Student: The target is a DUF3343 domain-containing protein from an Anaerolineae bacterium. Its sequence, possibly one domain of the full protein, is: MVAYVLFRSPQAAMRAEAVLRREGLAVRLVPAPRHLSAECSTALSFDAPDGLSSRVEASLREAGVPFVGIHLLDDASEAAEK
The starting binder, an 85-residue minibinder, is: MSEEEEEEYARFVIRLAGEVEEEAEEIIKKLEKGEDSPKKLKEVKKLLKELRKYEKKAEKGDEKEIEELLKAARKLFFFLDDIEN

Predicted starting complex, target first:
């Protein structure tokens, strides 16, 4: 399962990257997928085992890093769509 | 990686580097006004020069330099973040 955190600015995404990497999470800076974003240009992607996306959300809120949303791409949901 | 995905990634990294460059220029102006931290000012200018070096290389279409550009942008960004915290 893969998650994307969406940001309105690259600066917010880079702050989030620093916060999450300090916690030992392997996140990648990527362009926001067009089908997930209305106005977002930048995202962080990461593998999201059970509960990790909730932990990421909590960490970013505690650090005061603004984000637009988190999207989970479930393996079963992705398979059904393909 | 497809050629289209590589081009999209390169444009993304170049844009990201430009945003960090703008932030660094603002921080430099503040540091020059304050005269509080000549060592910090010197380091920001050094890291910005390094970022600009890789920006020029990336504009020539050298894909190997895209990863170095991202590294330079991260390095500068983390230093700027450290200054403000």
């Amino acid at each position: 399962m893969v998650a994307y955190v969406l940001f309105r600015s690259p600066q917010a995404a880079m702050r989030a990257e620093a916060v999450l990497r300090r916690e030992g999470l392997a996140v990648r800076l990527v362009p926001a997928p067009r089908h997930l974003s209305a106005e977002c240009s930048t995202a962080l992607s990461f593998d999201a085992p059970d509960g990790l996306s909730s932990r990421v959300e909590a960490s970013l809120r505690e650090a005061g890093v603004p984000f637009v949303g988190i999207h989970l791409l479930d393996d079963a949901s992705e398979a059904a769509e393909k | 990686m497809s050629e289209e995905e590589e081009e999209e990634y390169a444009r993304f990294v170049i844009r990201l580097a430009g945003e960090v460059e703008e932030e660094a220029e603002e921080i430099i102006k503040k540091l020059e006004k304050g005269e509080d931290s000549p060592k910090k000012l010197k380091e920001v200018k050094k890291l910005l020069k390094e970022l600009r070096k890789y920006e020029k290389k990336a504009e020539k279409g050298d894909e190997k330099e895209i990863e170095e550009l991202l590294k330079a942008a991260r390095k500068l960004f983390f230093f700027l973040d450290d200054i403000e915290n």
Where does the binder sit?

Tutor: It sits on a target helix carrying Pro10, Gln11, Met14, Arg15, Glu17, Ala18, Arg21 and Arg22, and on nearby strand residues Arg28 to Pro31 and Thr42, with Ser41 in a loop. So the site is a greasy patch edged by arginines. Binder helix 1 supplies Phe12, which packs against Leu29, Val30, Pro31 and Thr42; Leu16, against Pro10 and Met14; Glu19, which touches Pro10 and hydrogen-bonds to Gln11; and Val20, on Met14. Helix 3 supplies Arg74, which packs on Met14 and pairs with Glu17 though Arg21 is close by; Phe77, on Met14 and Arg15; and Phe78, on Ala18. All of this comes from modeled structures, and every effect on binding discussed here is a computed estimate that no experiment has tested.

Student: Trial 1 is F12V, in helix 1 of the binder. What does the smaller side chain do?

Tutor: With F12V, the design is predicted to bind more weakly, so the reference stays as it was. Phe12 lies against target residues Leu29, Val30, Pro31 and Thr42. With Val12 the model no longer places the binder reliably, so there are no new contacts to read. Valine is smaller and has no ring, and probably covers too little of that patch.

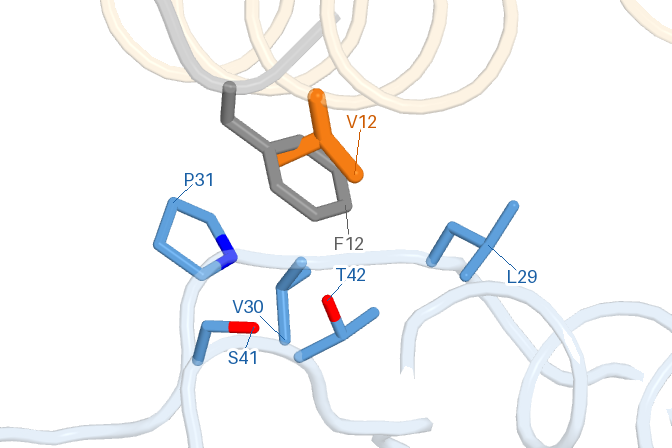
Close-up of F12V, with the old side chain in gray, the new one in orange, and target residues Leu29, Val30, Pro31, Ser41 and Thr42 in blue. Each close-up shows one of several predicted models, with close polar atoms joined by dashes; only those that persist from model to model count as bonds in the text.

Student: Trial 2 pairs E8R with E23S, both in helix 1. Does swapping an acid for a base at position 8 matter?

Tutor: E8R with E23S leaves predicted affinity about level, and the reference is kept. Glu8 only grazes the target's Pro31, whereas Arg8 hydrogen-bonds to the backbone of Ala32 and lies against Arg34. Two positive charges side by side may cancel what the new bond offers. Ser23 keeps a slight touch on Gln11 but loses the one Glu23 had on Arg15.

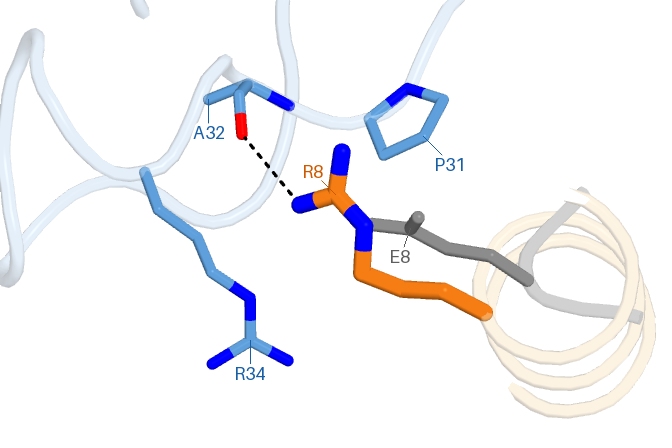
Close-up of E8R, with target residues Pro31, Ala32 and Arg34.

Student: Trial 3 makes helix 1 greasier, with E19L and E23F together. What follows?

Tutor: E19L plus E23F is expected to bind about as well as the reference, which remains in place. Leu19 still packs on the target's Pro10 but gives up Glu19's hydrogen bond to Gln11. Phe23 finds no lasting partner on the target. One plausible reading is that nonpolar contact at position 19 roughly makes up for the lost polar one.

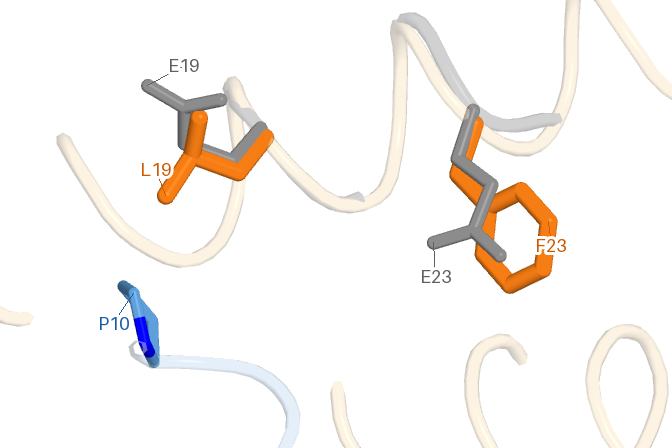
Close-up of E19L and E23F, with the old binder laid onto the new pose and target residue Pro10 drawn.

Student: Trial 4 returns to position 12 with F12I. Isoleucine is bulkier than valine; is that enough?

Tutor: F12I is predicted to reduce affinity, and the design is not carried forward. Again the model finds no placement it can trust, so Phe12's packing on Leu29, Val30, Pro31 and Thr42 has no dependable replacement. Valine and isoleucine both lack an aromatic ring, which may be what this patch misses.

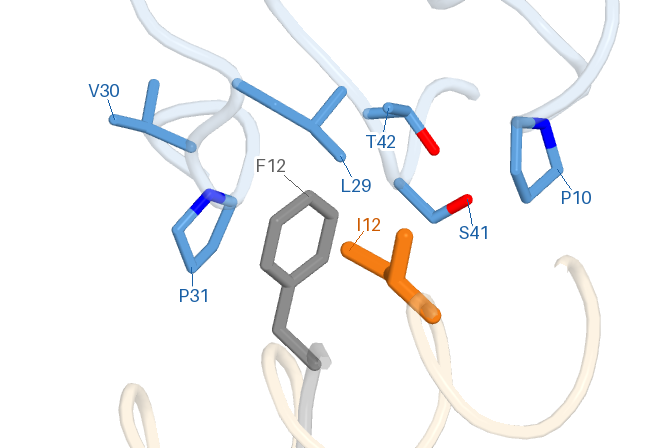
Close-up of F12I, with target residues Pro10, Leu29, Val30, Pro31, Ser41 and Thr42.

Student: Trial 5 keeps a ring there: F12Y, alongside E8D in helix 1 and D81S in helix 3. How does it fare?

Tutor: The combination of F12Y, E8D and D81S is predicted to bind more weakly than the reference, which stands. No reliable pose emerges, so the fate of Phe12's contacts is unknown, as is that of the slight touches Glu8 makes on Pro31 and Asp81 on Arg15. Tyrosine would bring a polar hydroxyl to a mostly greasy patch, a possible problem, but three changes at once leave the cause open.

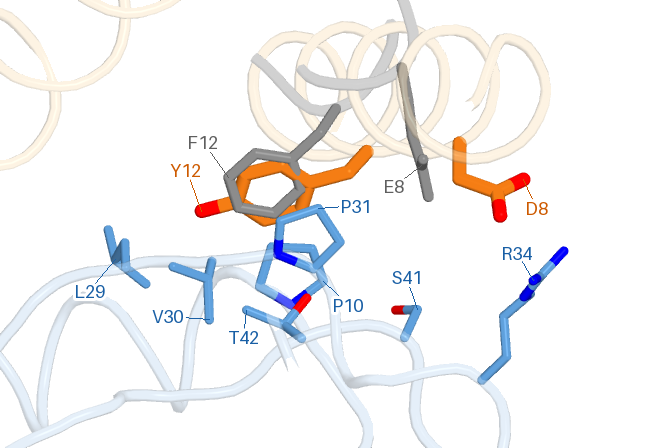
Close-up of F12Y and E8D, with target residues Pro10, Leu29, Val30, Pro31, Arg34, Ser41 and Thr42.

Student: Trial 6 is F12D, with F78W and D81Q in helix 3. What does a charge at position 12 do?

Tutor: F12D, F78W and D81Q together are expected to reduce affinity, so the reference is unchanged. The binder's position can't be modeled with confidence. An aspartate facing Leu29, Val30 and Pro31 is a poor chemical match, which probably contributes. What Trp78 does near Ala18, or Gln81 near Arg15, can't be separated from that.

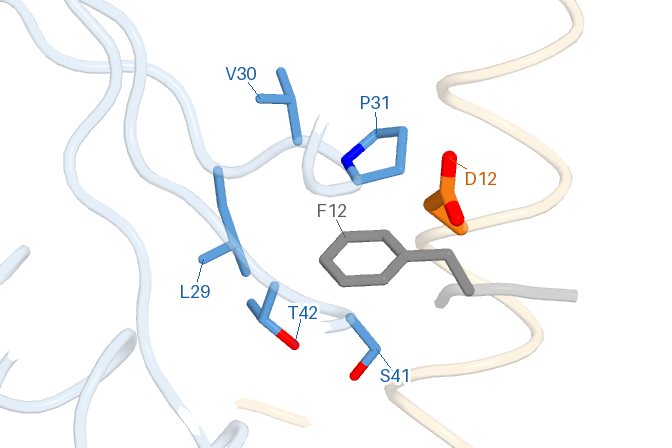
Close-up of F12D, with target residues Leu29, Val30, Pro31, Ser41 and Thr42.

Student: Trial 7 strips position 12 to glycine: F12G, with R15Y in helix 1 and A73G in helix 3. And the result?

Tutor: Affinity is predicted to be lower with F12G, R15Y and A73G, and the earlier reference holds. Glycine has no side chain to cover the strand patch, a likely handicap. Arg15 only brushed Ser41 and Ala73 only brushed Met14, yet their replacements may matter too, since no trustworthy pose shows where anything lands.

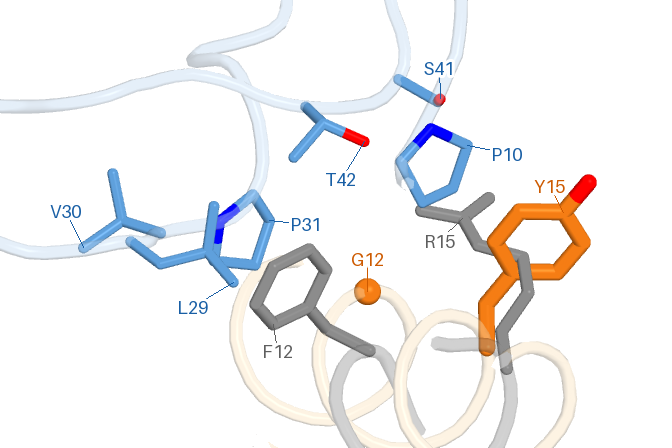
Close-up of F12G and R15Y, with target residues Pro10, Leu29, Val30, Pro31, Ser41 and Thr42.

Student: Trial 8 leaves Phe12 alone and makes L16M, E19L and L70G. What happens?

Tutor: L16M, E19L and L70G give a design predicted to have lower affinity, so it is set aside. The pose is unreliable here as well. Leu16 had packed on Pro10 and Met14, and Leu70 had lightly touched Leu29. Since E19L was tolerated in trial 3, the trouble may lie more with L16M or L70G, perhaps because glycine removes a greasy side chain, but the trial doesn't isolate either.

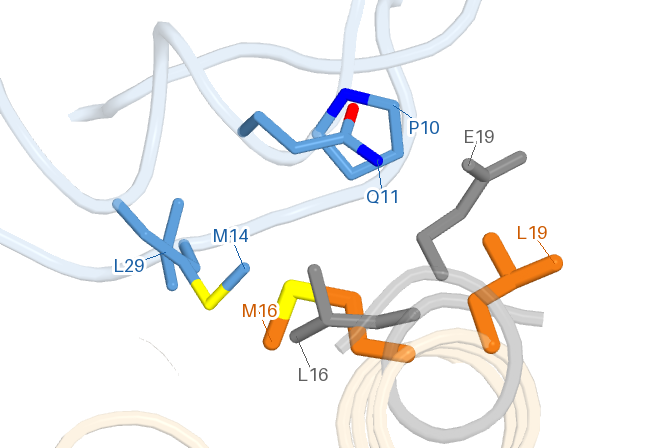
Close-up of L16M and E19L, with target residues Pro10, Gln11, Met14 and Leu29.

Student: Trial 9 is V20S alone, in helix 1. Is a small polar residue acceptable there?

Tutor: V20S is predicted to make almost no difference to affinity, and the reference stays. Val20 packs on the target's Met14, while Ser20 merely grazes it. Elsewhere, Glu19 loses its hydrogen bond to Gln11 and Phe77 its packing on Arg15. Such losses might be expected to lower the predicted affinity, so the contacts don't explain the level result.

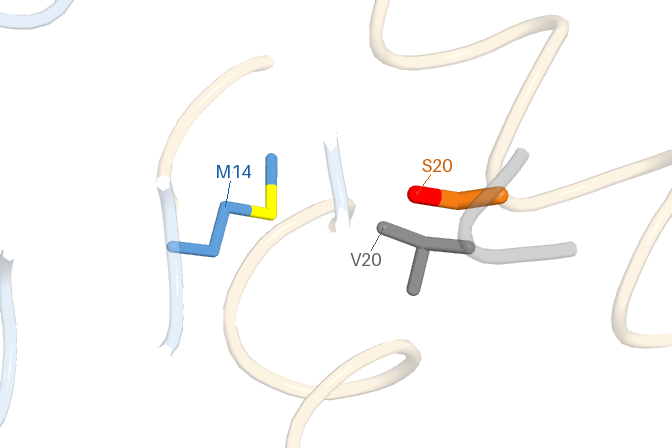
Close-up of V20S, with target residue Met14.

Student: Trial 10 moves to helix 3, with K71E and F78Q. What do these do?

Tutor: K71E with F78Q is predicted to bind much more tightly, and this design becomes the new reference. Phe78 had packed on Ala18; Gln78 just brushes Ala18 and Arg22. Neither Lys71 nor Glu71 holds a steady contact, though Arg74 now packs on Glu17. A polar side chain may suit this arginine-lined edge better than an exposed ring, but the credit can't be divided between the two changes.

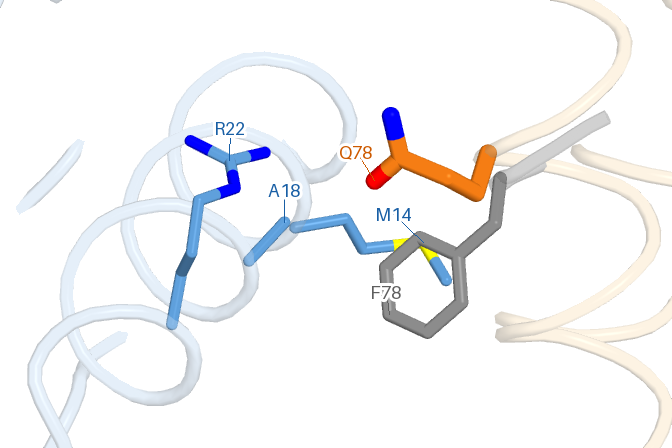
Close-up of F78Q, with target residues Met14, Ala18 and Arg22.

Student: Trial 11 builds on that with Y9W in helix 1, and R74M and Q78V in helix 3. Does more grease help?

Tutor: Y9W, R74M and Q78V together are expected to reduce affinity sharply, and the reference is retained. The model loses its confident pose. Arg74 had formed a salt bridge with Glu17, which an uncharged methionine cannot do, a likely part of the cost. Tyr9's packing on Arg28 and Gln78's light touches are also in doubt.

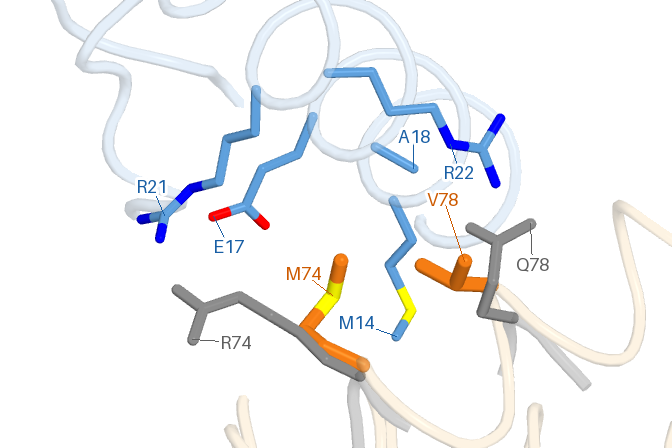
Close-up of R74M and Q78V, with target residues Met14, Glu17, Ala18, Arg21 and Arg22.

Student: Trial 12 tries a bigger ring, F12W, with L70I and E71Y in helix 3. Does it fit?

Tutor: F12W, L70I and E71Y are predicted to bind far more weakly, so nothing is carried forward. Yet Trp12 keeps all of Phe12's packing and adds a hydrogen bond to the backbone of Ser41, and Ile70 packs on Leu29. Tyr71, like Glu71, has no lasting contact. The listed contacts simply don't account for the drop.

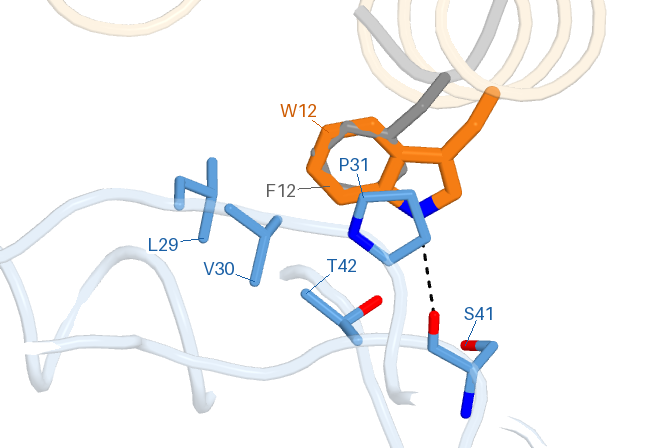
Close-up of F12W, with target residues Leu29, Val30, Pro31, Ser41 and Thr42.

Student: Trial 13 is a single change, E23Y, in helix 1. What does tyrosine bring?

Tutor: E23Y is predicted to enhance affinity, and it becomes the reference. Glu23 only brushed the target's Gln11, whereas Tyr23 packs on it. A large ring with a polar hydroxyl plausibly suits a glutamine neighbor. As the only change, it earns the predicted gain itself.

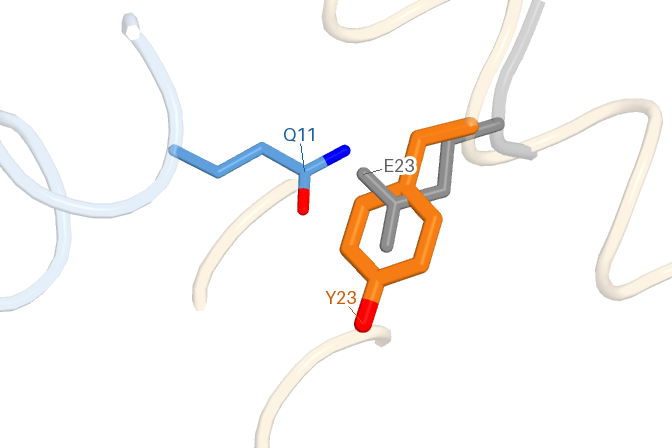
Close-up of E23Y, with target residue Gln11.

Student: Trial 14 neutralizes two acids, E19Q in helix 1 and D81S in helix 3, and adds A73I. What changes?

Tutor: Predicted affinity hardly moves with E19Q, D81S and A73I, and the reference stands. Gln19 packs on Pro10 just as Glu19 did, and Ile73 touches Met14 as lightly as Ala73. Ser81 can't keep Asp81's salt bridge with Arg15, and Leu16 lets go of Pro10. Tyr9, however, gains a hydrogen bond to the backbone of Leu29 and packing on Val30, which may offset the losses.

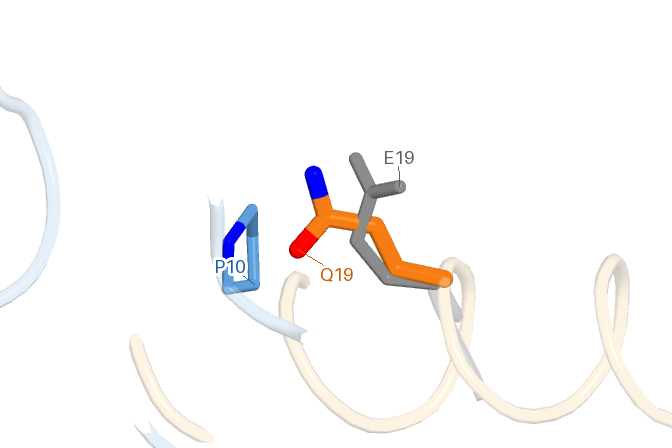
Close-up of E19Q, with target residue Pro10.

Student: Trial 15 shuffles aromatics: Y9F in helix 1, F77Y and D81Y in helix 3. Where does that lead?

Tutor: Y9F, F77Y and D81Y are together predicted to bind much more weakly, leaving the reference in place. Tyr77 keeps Phe77's packing on Gln11, Met14 and Arg15 and adds a hydrogen bond to the backbone of Gln11. Tyr81 still packs on Arg15 but, being uncharged, loses the salt bridge, and Tyr23 no longer packs on Gln11. Those losses may contribute, though they look small beside so large a drop.

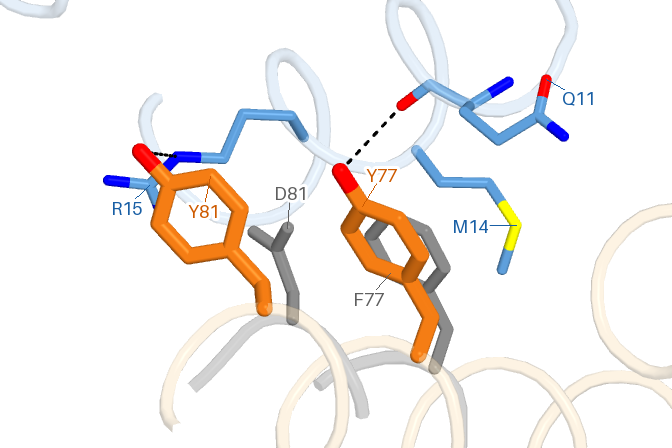
Close-up of F77Y and D81Y, with target residues Gln11, Met14 and Arg15.

Student: Trial 16 has R15M and E19V in helix 1, plus A73I in helix 3. How does this set do?

Tutor: R15M, E19V and A73I are predicted to enhance affinity, and the design takes over as reference. Val19 packs on both Pro10 and Gln11, and Tyr9 gains a hydrogen bond to the backbone of Leu29. Met15 has no steady contact, Ile73 still only brushes Met14, and Leu16 and Tyr23 lose their packing on Pro10 and Gln11. A nonpolar residue beside Pro10 may help, but Leu19 brought no gain in trial 3, so the credit stays shared.

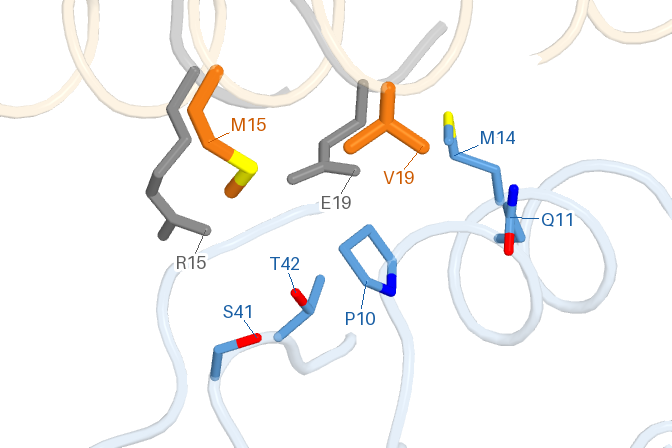
Close-up of E19V and R15M, with target residues Pro10, Gln11, Met14, Ser41 and Thr42.

Student: Trial 17 is K60H in helix 2 with Q78N in helix 3. Does the shorter amide matter?

Tutor: K60H with Q78N is predicted to bind about as well as the reference, which is not replaced. Asn78 still brushes Ala18 but no longer reaches Arg22, plausibly because it is shorter. Position 60 has no steady contact with either residue.

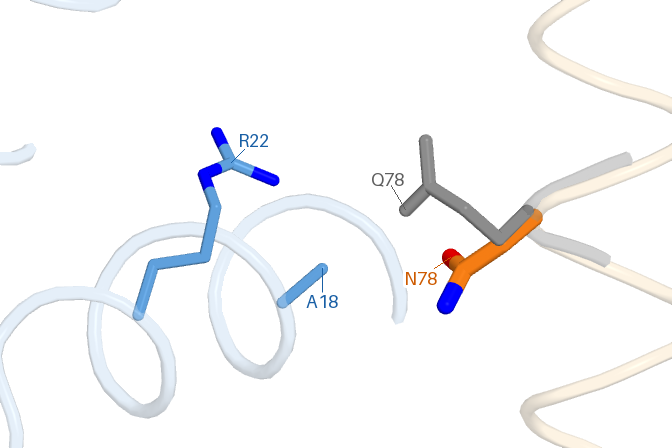
Close-up of Q78N, with target residues Ala18 and Arg22.

Student: Which design ends up best?

Tutor: The one from trial 16, predicted to bind far more tightly than the start. It carries R15M, E19V, E23Y, K71E, A73I and F78Q: MSEEEEEEYARFVIMLAGVVEEYAEEIIKKLEKGEDSPKKLKEVKKLLKELRKYEKKAEKGDEKEIEELLEAIRKLFQFLDDIEN

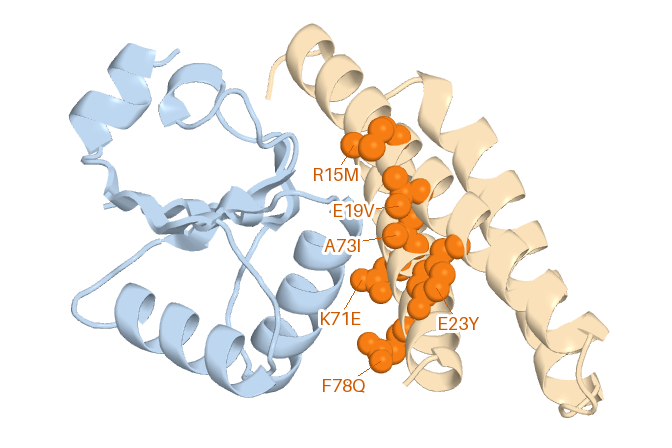
The whole final complex, with the target in pale blue, the binder in pale orange, and the side chains that differ from the start as orange spheres.

Student: So what does this target want from a binder?

Tutor: The predictions favor phenylalanine at position 12, against Leu29, Val30, Pro31 and Thr42. Valine and isoleucine each fall short alone; tyrosine, tryptophan, aspartate and glycine fail only in company, so their own share is less certain. Position 19, beside Pro10, is tolerant: leucine and glutamine roughly hold level in sets, and valine belongs to the best design. Tyrosine at 23 is the clearest single gain, while position 20 accepts serine with little predicted cost.

On helix 3, charge should match the target's. Arg74 pairs with Glu17, and in the final model Glu71 pairs with Arg21 and Asp81 with Arg15. Replacing Arg74 came with a large predicted loss, but in a set; Asp81 gave way to serine at no net cost in trial 14, so its bridge looks useful rather than essential. Phe77 is worth keeping over Met14 and Arg15, though its one replacement was never tested alone. At 78, a polar glutamine or asparagine looks safer than a greasy residue. Above all, avoid disturbing Phe12, and don't count on an added contact to mean tighter predicted binding: trial 12 gained contacts and still fell far behind.